Designing an antibody against a Pop8-like protein from Pichia

The target was a Pichia protein containing a domain like that of Pop8, a subunit of ribonucleases P and MRP.

Target sequence: MNESEWQLRVRNSQWYYFRLEFVSYKNVHPDPTTWKLSILKCLQQLRGVFGEAIDFDVLSNGTINDSETIVRVPFPDRQMFAECISAGDLCDLDGSIRVIGKSVSLQGVVTTKM

The starting binder was an antibody Fv with a heavy and a light chain: VH: QVQLVESGPEMRKPGESLKISCKTSGYTSSLRAIAWVRQLPGKGLQWMGIILLDKGRIRYHPSVQGHVTMSTDSSLTTAYLQWSSLKASDTGIYYCARVSLLPSGFFYLDSWGQGTLVTVSS VL: DIQLTQSPDSLAVSLGERATINCKSSQSLLNSFNGKNSLAWYQHKSGQPPKLLFFWASSRASGVSDRFSGSGSGTDFTLTIDNLQAEDVALYYCQHSHYDTANFGQGTKLEIK

Predicted complex (target, then binder):
Amino acid sequence: MNESEWQLRVRNSQWYYFRLEFVSYKNVHPDPTTWKLSILKCLQQLRGVFGEAIDFDVLSNGTINDSETIVRVPFPDRQMFAECISAGDLCDLDGSIRVIGKSVSLQGVVTTKM
Amino acid sequence: QVQLVESGPEMRKPGESLKISCKTSGYTSSLRAIAWVRQLPGKGLQWMGIILLDKGRIRYHPSVQGHVTMSTDSSLTTAYLQWSSLKASDTGIYYCARVSLLPSGFFYLDSWGQGTLVTVSS
Amino acid sequence: DIQLTQSPDSLAVSLGERATINCKSSQSLLNSFNGKNSLAWYQHKSGQPPKLLFFWASSRASGVSDRFSGSGSGTDFTLTIDNLQAEDVALYYCQHSHYDTANFGQGTKLEIK
Repeated sequence: MNESEWQLRVRNSQWYYFRLEFVSYKNVHPDPTTWKLSILKCLQQLRGVFGEAIDFDVLSNGTINDSETIVRVPFPDRQMFAECISAGDLCDLDGSIRVIGKSVSLQGVVTTKM
Repeated sequence: QVQLVESGPEMRKPGESLKISCKTSGYTSSLRAIAWVRQLPGKGLQWMGIILLDKGRIRYHPSVQGHVTMSTDSSLTTAYLQWSSLKASDTGIYYCARVSLLPSGFFYLDSWGQGTLVTVSS
Repeated sequence: DIQLTQSPDSLAVSLGERATINCKSSQSLLNSFNGKNSLAWYQHKSGQPPKLLFFWASSRASGVSDRFSGSGSGTDFTLTIDNLQAEDVALYYCQHSHYDTANFGQGTKLEIK
């Protein structure tokens, strides 16, 4: 994403950031596509079309480690997103998603662990 | 102020097609969710489904799945409800309503169109 | 699915008196996250669209007379109309939403005695 595209996106919406951990007995490390699909399924299962409508982004490369990722969510959707992830049964994966950090800024979620 | 203006009364015979409309205006939020609710003769209010105009997402109630189609126009301001083949049992009043969604996932219908009377008889 | 059962199916109340309409759900509507009940009430007068009266069981919608009140929690909810007026003649419905669907009670018809 070039700098002007990033600036335009920030001007049009405020984001909220979650740091997520995949917890598995099988040492599975989801790739970004698996993160996206698993989160979409959780949102769909708990809120139907309203969950499906949340425009979240899995930010590429959890530079933290292989079992974690950072997701950004439109600020108005942050509460619904959090409730779905916390209550969601991740039955299609051999594991669960845990929220280990959240912040209004990307830097805040990278440097802080819950 | 949200307003919903529905198309006028319709008379049809069984097997005919029909498309009714619900024009929306006055939205201040980015999520434009419209529900369809009907009242058949001698019955109470019945949920038919929901369309998210801006996102193109639709959820039909099982009782109308496959029998009706919900859609929107290119400007994403009008909701449509249509039948490819009407039945006499479709006779009733059809309301569109604005869905007000709360962060917890609870929603209610805070603005309603005037209703469209659909009469289907031989 | 959560079912809503209203009682009575109809009632007749004298002008100036109190009307009471009950709604019972098959499961608790109490949201453990915020402590509020996921129930709405509507008034449906002949020849008019339905009108929202309450959400969160007891939160009054804009333009609703303070003669109306909503109460209850869990599985039992009540709509109360004090000092009944002729214009209150209508059908009344409770409503719950789950996921992306809503369910209505069967309705209660209110008439002047």

The site was largely helical. One stretch of the target, from Q45 to A53, included the hydrophobic L46, V49 and F50, and another supplied M80, E83 and A87. Binder residues are labelled heavy or light, and numbering runs sequentially along each chain.

All structures and binding outcomes here came from computational prediction, not measurement. Each variant was made from, and compared with, the best design so far, called the template.

The first variant combined heavy L101W and light D100L. It was predicted to bind more weakly than the starting template. Heavy L101 had rested against target F50 and M80, while light D100 had lain along G48, V49 and F50 and hydrogen-bonded to the V49 backbone. A leucine side chain cannot make that bond, and tryptophan needs extra room, but no reliable pose emerged to show which mattered. Neither replacement was kept.

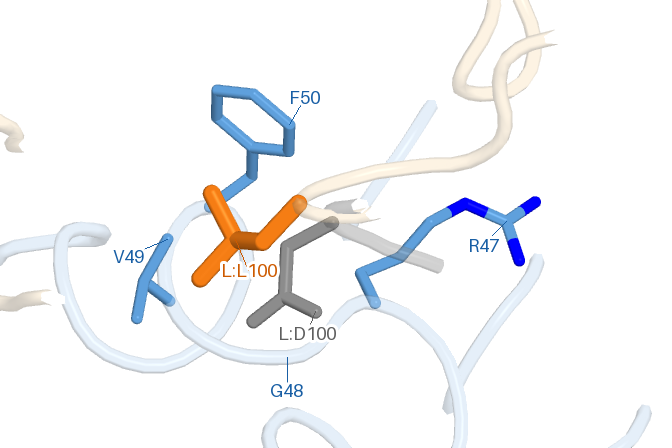
Light D100L overlaid on the earlier pose near target R47 to F50, with the old side chain gray, the new one orange and target residues blue. Throughout, dashed lines are the polar contacts of just the one model drawn; a bond that most other predictions lack is treated as absent in the text.

With heavy R57H and heavy S104G, predicted affinity was higher than the template's. Histidine gave up the arginine's salt bridge to target E52, but still touched V49 and E52 and added A53. The backbone hydrogen bond at heavy 104 moved from target R47 to E83, perhaps because glycine allows more backbone conformations. The pair, whose effects could not be separated, entered the template.

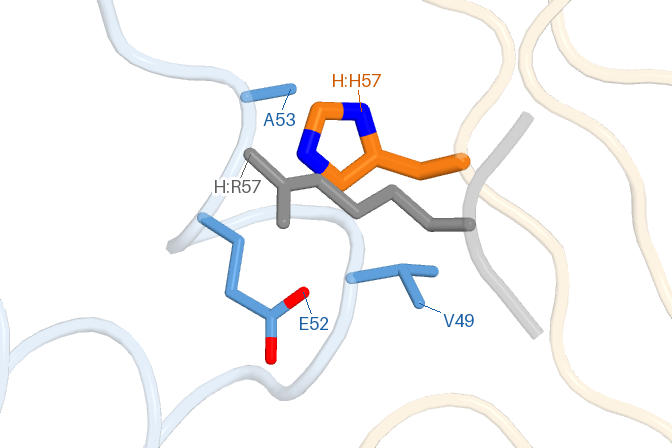
Heavy R57H beside target V49, E52 and A53.

In comparison to the template, the binder carrying heavy L52I and light F33Y showed a large loss of predicted affinity. Heavy L52 had contacted target V49 and F50, and light F33 had leaned on E83. Moving a branch and adding a hydroxyl are modest changes, yet the variant could not be placed with confidence, leaving the loss unexplained. The template stood.

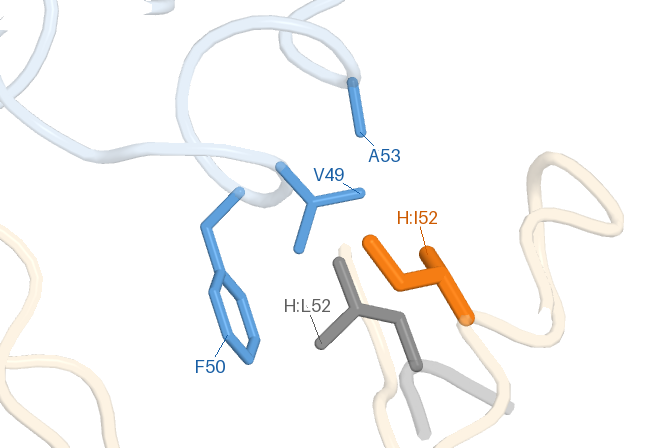
Heavy L52I beside target V49, F50 and A53.

Heavy L52I was evaluated again, now with light Y99G. This binder was predicted to bind more strongly than the template. Isoleucine preserved the hydrophobic contacts with target V49 and F50. The tyrosine had pressed on target Q45 and L46, whereas glycine only grazed the surface. Elsewhere, heavy A33 gained contact with F50, and heavy I50 and R59 with V49, while heavy L31 and F107 left F50 and heavy L101 left M80. Removing the ring may have let the interface resettle. Both replacements were kept, and the tolerance of isoleucine cast suspicion on light F33Y in the preceding variant.

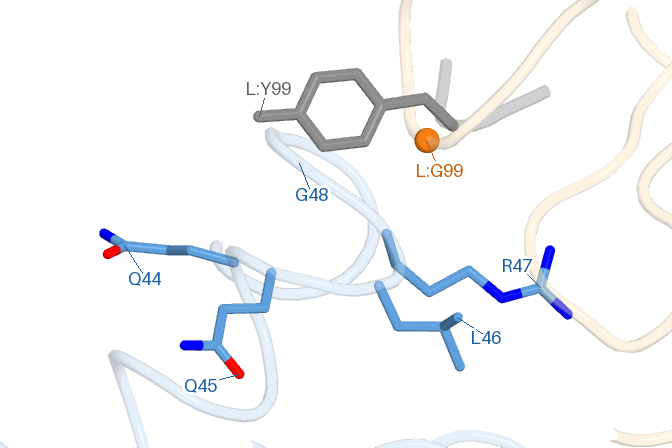
Light Y99G beside target Q44 to G48.

For heavy S30R with heavy G105A, computed affinity was far lower than the template's. The serine had only brushed target P76, and the glycine L46, R47 and E83. No dependable pose was found. Even a methyl group might disturb a loop that relies on glycine, although the arginine could also have been responsible. Both were dropped.

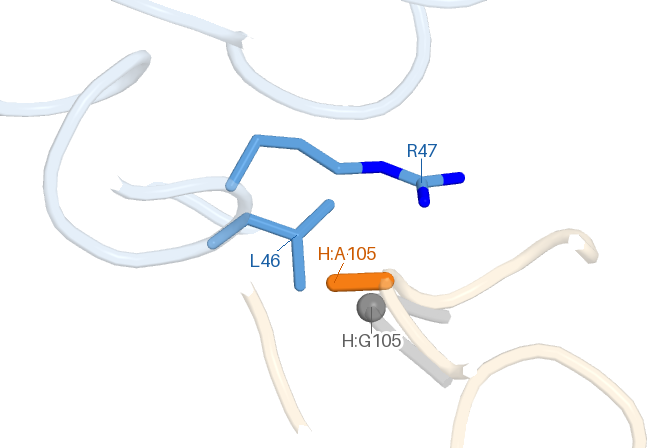
Heavy G105A overlaid on the earlier pose near target L46 and R47.

Relative to the template, heavy R59H with heavy L102I brought a large predicted loss of affinity. Heavy R59 had lain against target V49, and the backbone of heavy L102 had hydrogen-bonded to R47. The new contacts were too uncertain to read. Histidine may have lacked the reach, or isoleucine, which branches near the backbone, may have strained the loop. The template was unchanged.

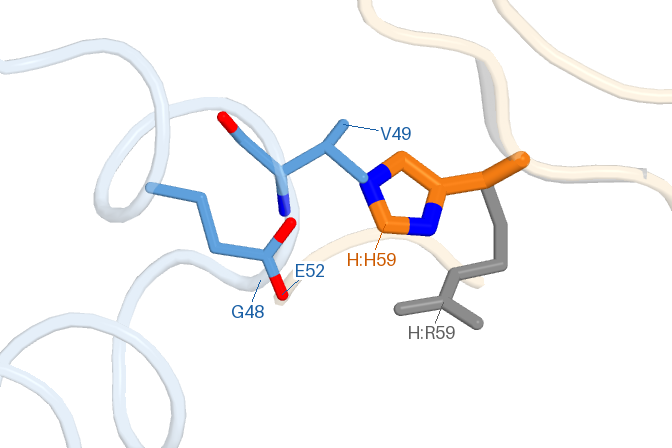
Heavy R59H overlaid on the earlier pose near target G48, V49 and E52.

Next came heavy H57R and heavy Y108V. This binder was modelled as binding more strongly than the template. Histidine had by then been touching target E52 and A53. The restored arginine kept A53 and hydrogen-bonded to the E52 backbone, instead of remaking its original salt bridge. Heavy 108 had no lasting target contact before or after, so any effect there was probably indirect. Both replacements were carried forward.

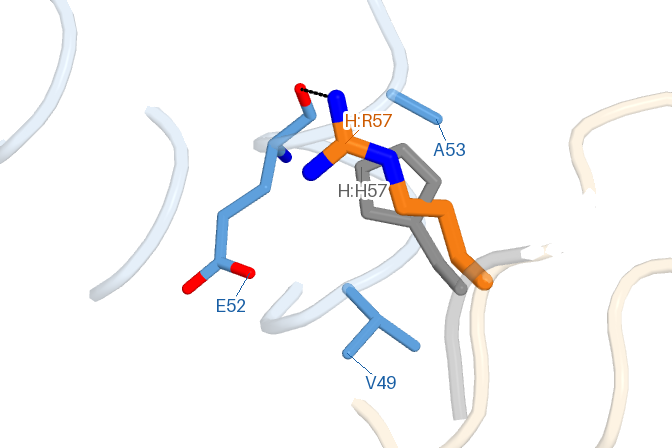
Heavy H57R beside target V49, E52 and A53.

The expected affinity of the variant with light H98R and light D100Q was far below the template's. Light H98 had hydrogen-bonded to the backbone of target Q45, and light D100 to that of V49 while also touching G48 and F50. Such bonds demand precise geometry, which longer side chains may have missed, though there was no trustworthy pose to check. The variant was set aside.

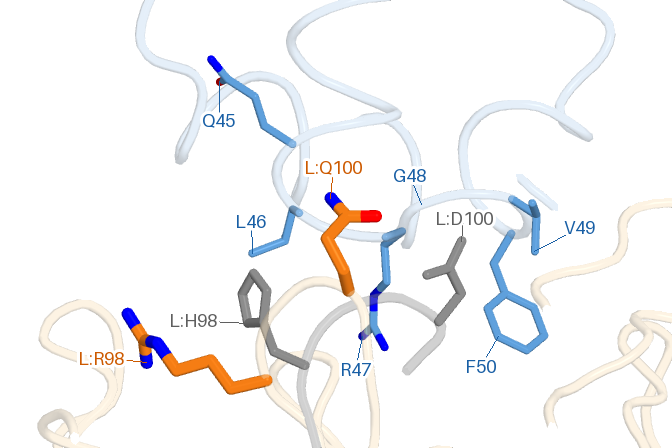
Light H98R and D100Q overlaid on the earlier pose near target Q45 to F50.

Compared with the template, the binder carrying heavy L102Y and heavy G105E showed a loss of predicted affinity. Tyrosine retained the backbone bond to target R47, glutamate settled against L46, and heavy F107 regained F50. These contacts did not explain the decline, although placing a charge against leucine may have been costly. Neither replacement was retained.

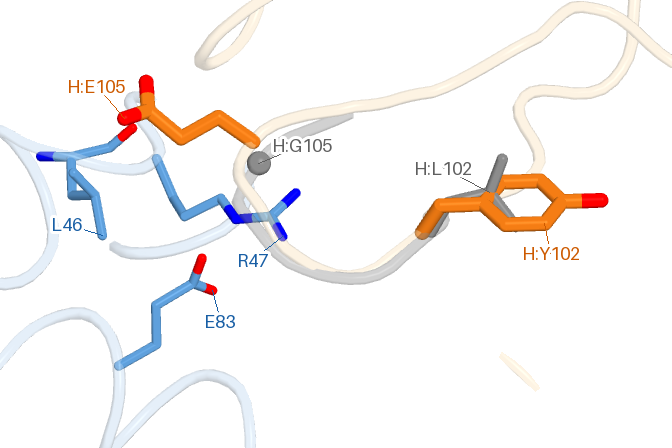
Heavy L102Y and G105E near target L46, R47 and E83, with the old binder overlaid on the new pose.

Heavy L31N and heavy R32N were evaluated together. This binder was predicted to bind more strongly than the template. Heavy L31 had scarcely reached target M80, whereas asparagine lay against F50, which light D100 ceased to touch. Heavy 32 made no steady contact in either form. A small polar residue may have suited this edge better than an underused leucine, but the gain belonged to the pair, and both joined the template.

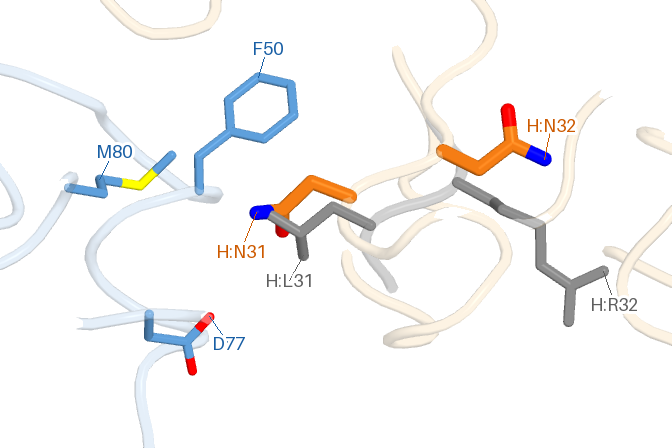
Heavy L31N and R32N with target F50, D77 and M80.

With light F33R and light G99V, modelled affinity was far lower than the template's. Phenylalanine had covered target E83 and A87; arginine instead touched L90 and formed a salt bridge with D89. Valine pressed on target L46 and R47, while light H98 lost both its Q45 hydrogen bond and its L46 contact, and heavy N31 lost F50. New salt bridges, including one from heavy R57 to E52, apparently could not compensate. The template stayed.

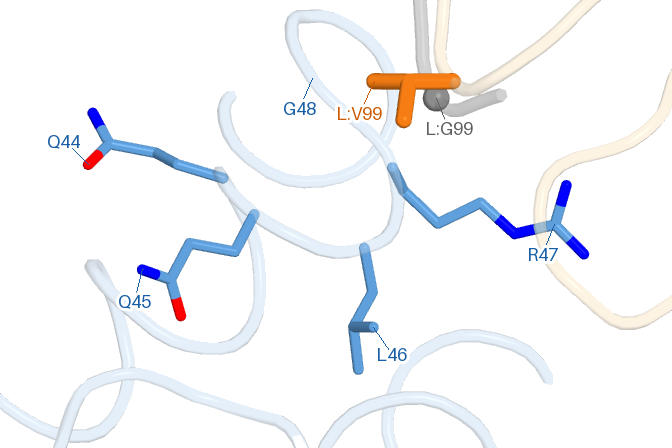
Light G99V beside target Q44 to G48.

Against the template, heavy R59Y with heavy G105N showed a large loss of computed affinity. Tyrosine kept the contact with target V49. Asparagine touched G48, and the backbones of heavy 104 and 105 both bonded to that of target L46. However, the binder shifted: heavy G104 lost its bond to E83, heavy I52 lost V49 and heavy N31 lost F50. The new bonds seemed a poor exchange, and the variant was discarded.

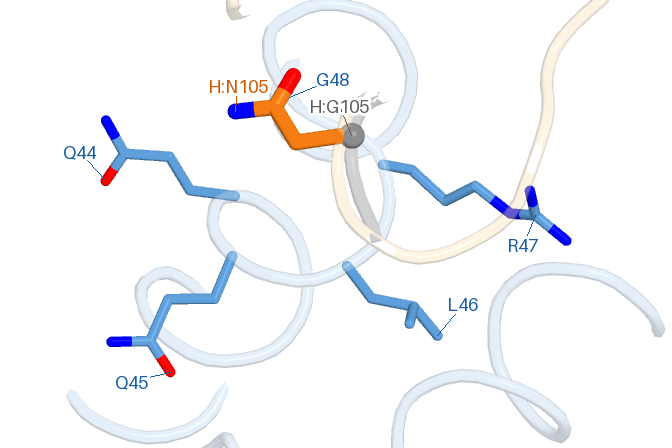
Heavy G105N near target Q44 to G48, with the old binder overlaid on the new pose.

Another variant paired heavy L101V with heavy P103R. It was predicted to bind far more weakly than the template. Valine still met target F50 and added R47, while arginine skimmed Q45 and L46 where proline had skimmed R47 and E83. The binder took a different pose, possibly because losing the rigid proline or shortening the leucine reshaped heavy CDR3. Neither was kept.

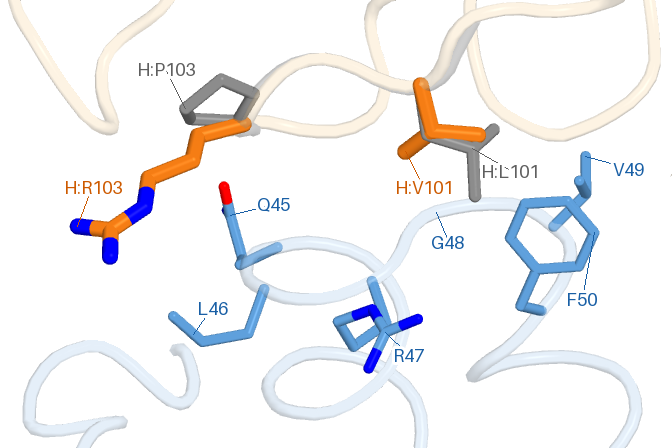
Heavy L101V and P103R near target Q45 to F50, with the old binder overlaid on the new pose.

For heavy G105D with light G99R, predicted affinity was lower than the template's. Aspartate sat against the hydrophobic target L46, and arginine hydrogen-bonded to the Q45 backbone. Heavy K55 gained a salt bridge to target D55, but heavy N31 lost F50, and light H98 again lost Q45 and L46, suggesting that a side chain at light 99 competed with its neighbour. The template was retained.

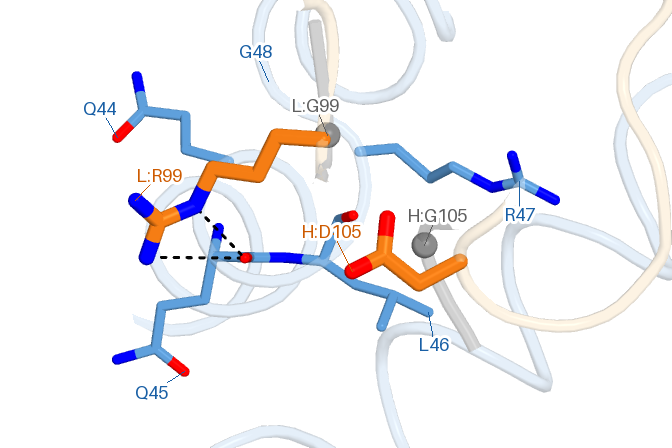
Light G99R and heavy G105D beside target Q44 to G48.

The best design overall was the template established by heavy L31N and R32N. It also carried heavy L52I, S104G and Y108V and light Y99G, with heavy 57 back at arginine. Its interface was confidently modelled, and it was predicted to bind far better than the start.

Final sequence: VH: QVQLVESGPEMRKPGESLKISCKTSGYTSSNNAIAWVRQLPGKGLQWMGIIILDKGRIRYHPSVQGHVTMSTDSSLTTAYLQWSSLKASDTGIYYCARVSLLPGGFFVLDSWGQGTLVTVSS VL: DIQLTQSPDSLAVSLGERATINCKSSQSLLNSFNGKNSLAWYQHKSGQPPKLLFFWASSRASGVSDRFSGSGSGTDFTLTIDNLQAEDVALYYCQHSHGDTANFGQGTKLEIK

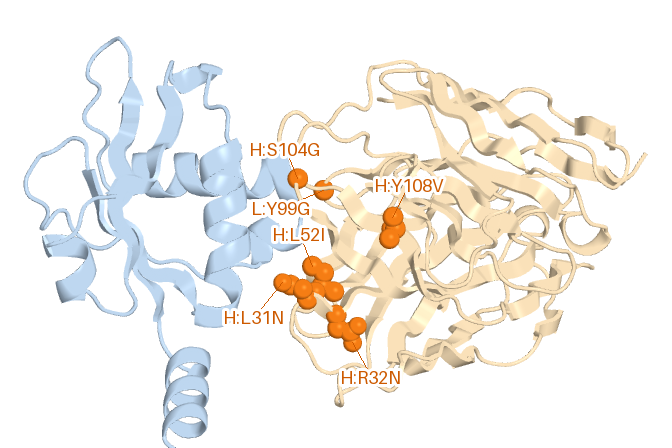
The final complex, with the target pale blue, the binder pale orange and side chains that differ from the start as orange spheres.

Taken together, the predictions favored a mostly hydrophobic cradle for target F50, built from heavy A33, I50, I52 and L101 and edged by the polar heavy N31. Heavy I52 also covered target V49, and the long side chains of heavy K55, R57 and R59 lay on A53 or V49. Around this core, they favored compact polar residues, light H98 and D100, bonding to the target backbone, the aromatic light F33 on target E83 and A87, and backbone bonds from heavy L102 and G104 to target R47 and E83.

The predictions also favored glycine at light 99 and heavy 105. They disfavored charges against target L46, changes to the light-chain hydrogen-bonding residues, and new contacts bought by displacing established ones. Because replacements always came in pairs, each preference at a single position remained an inference.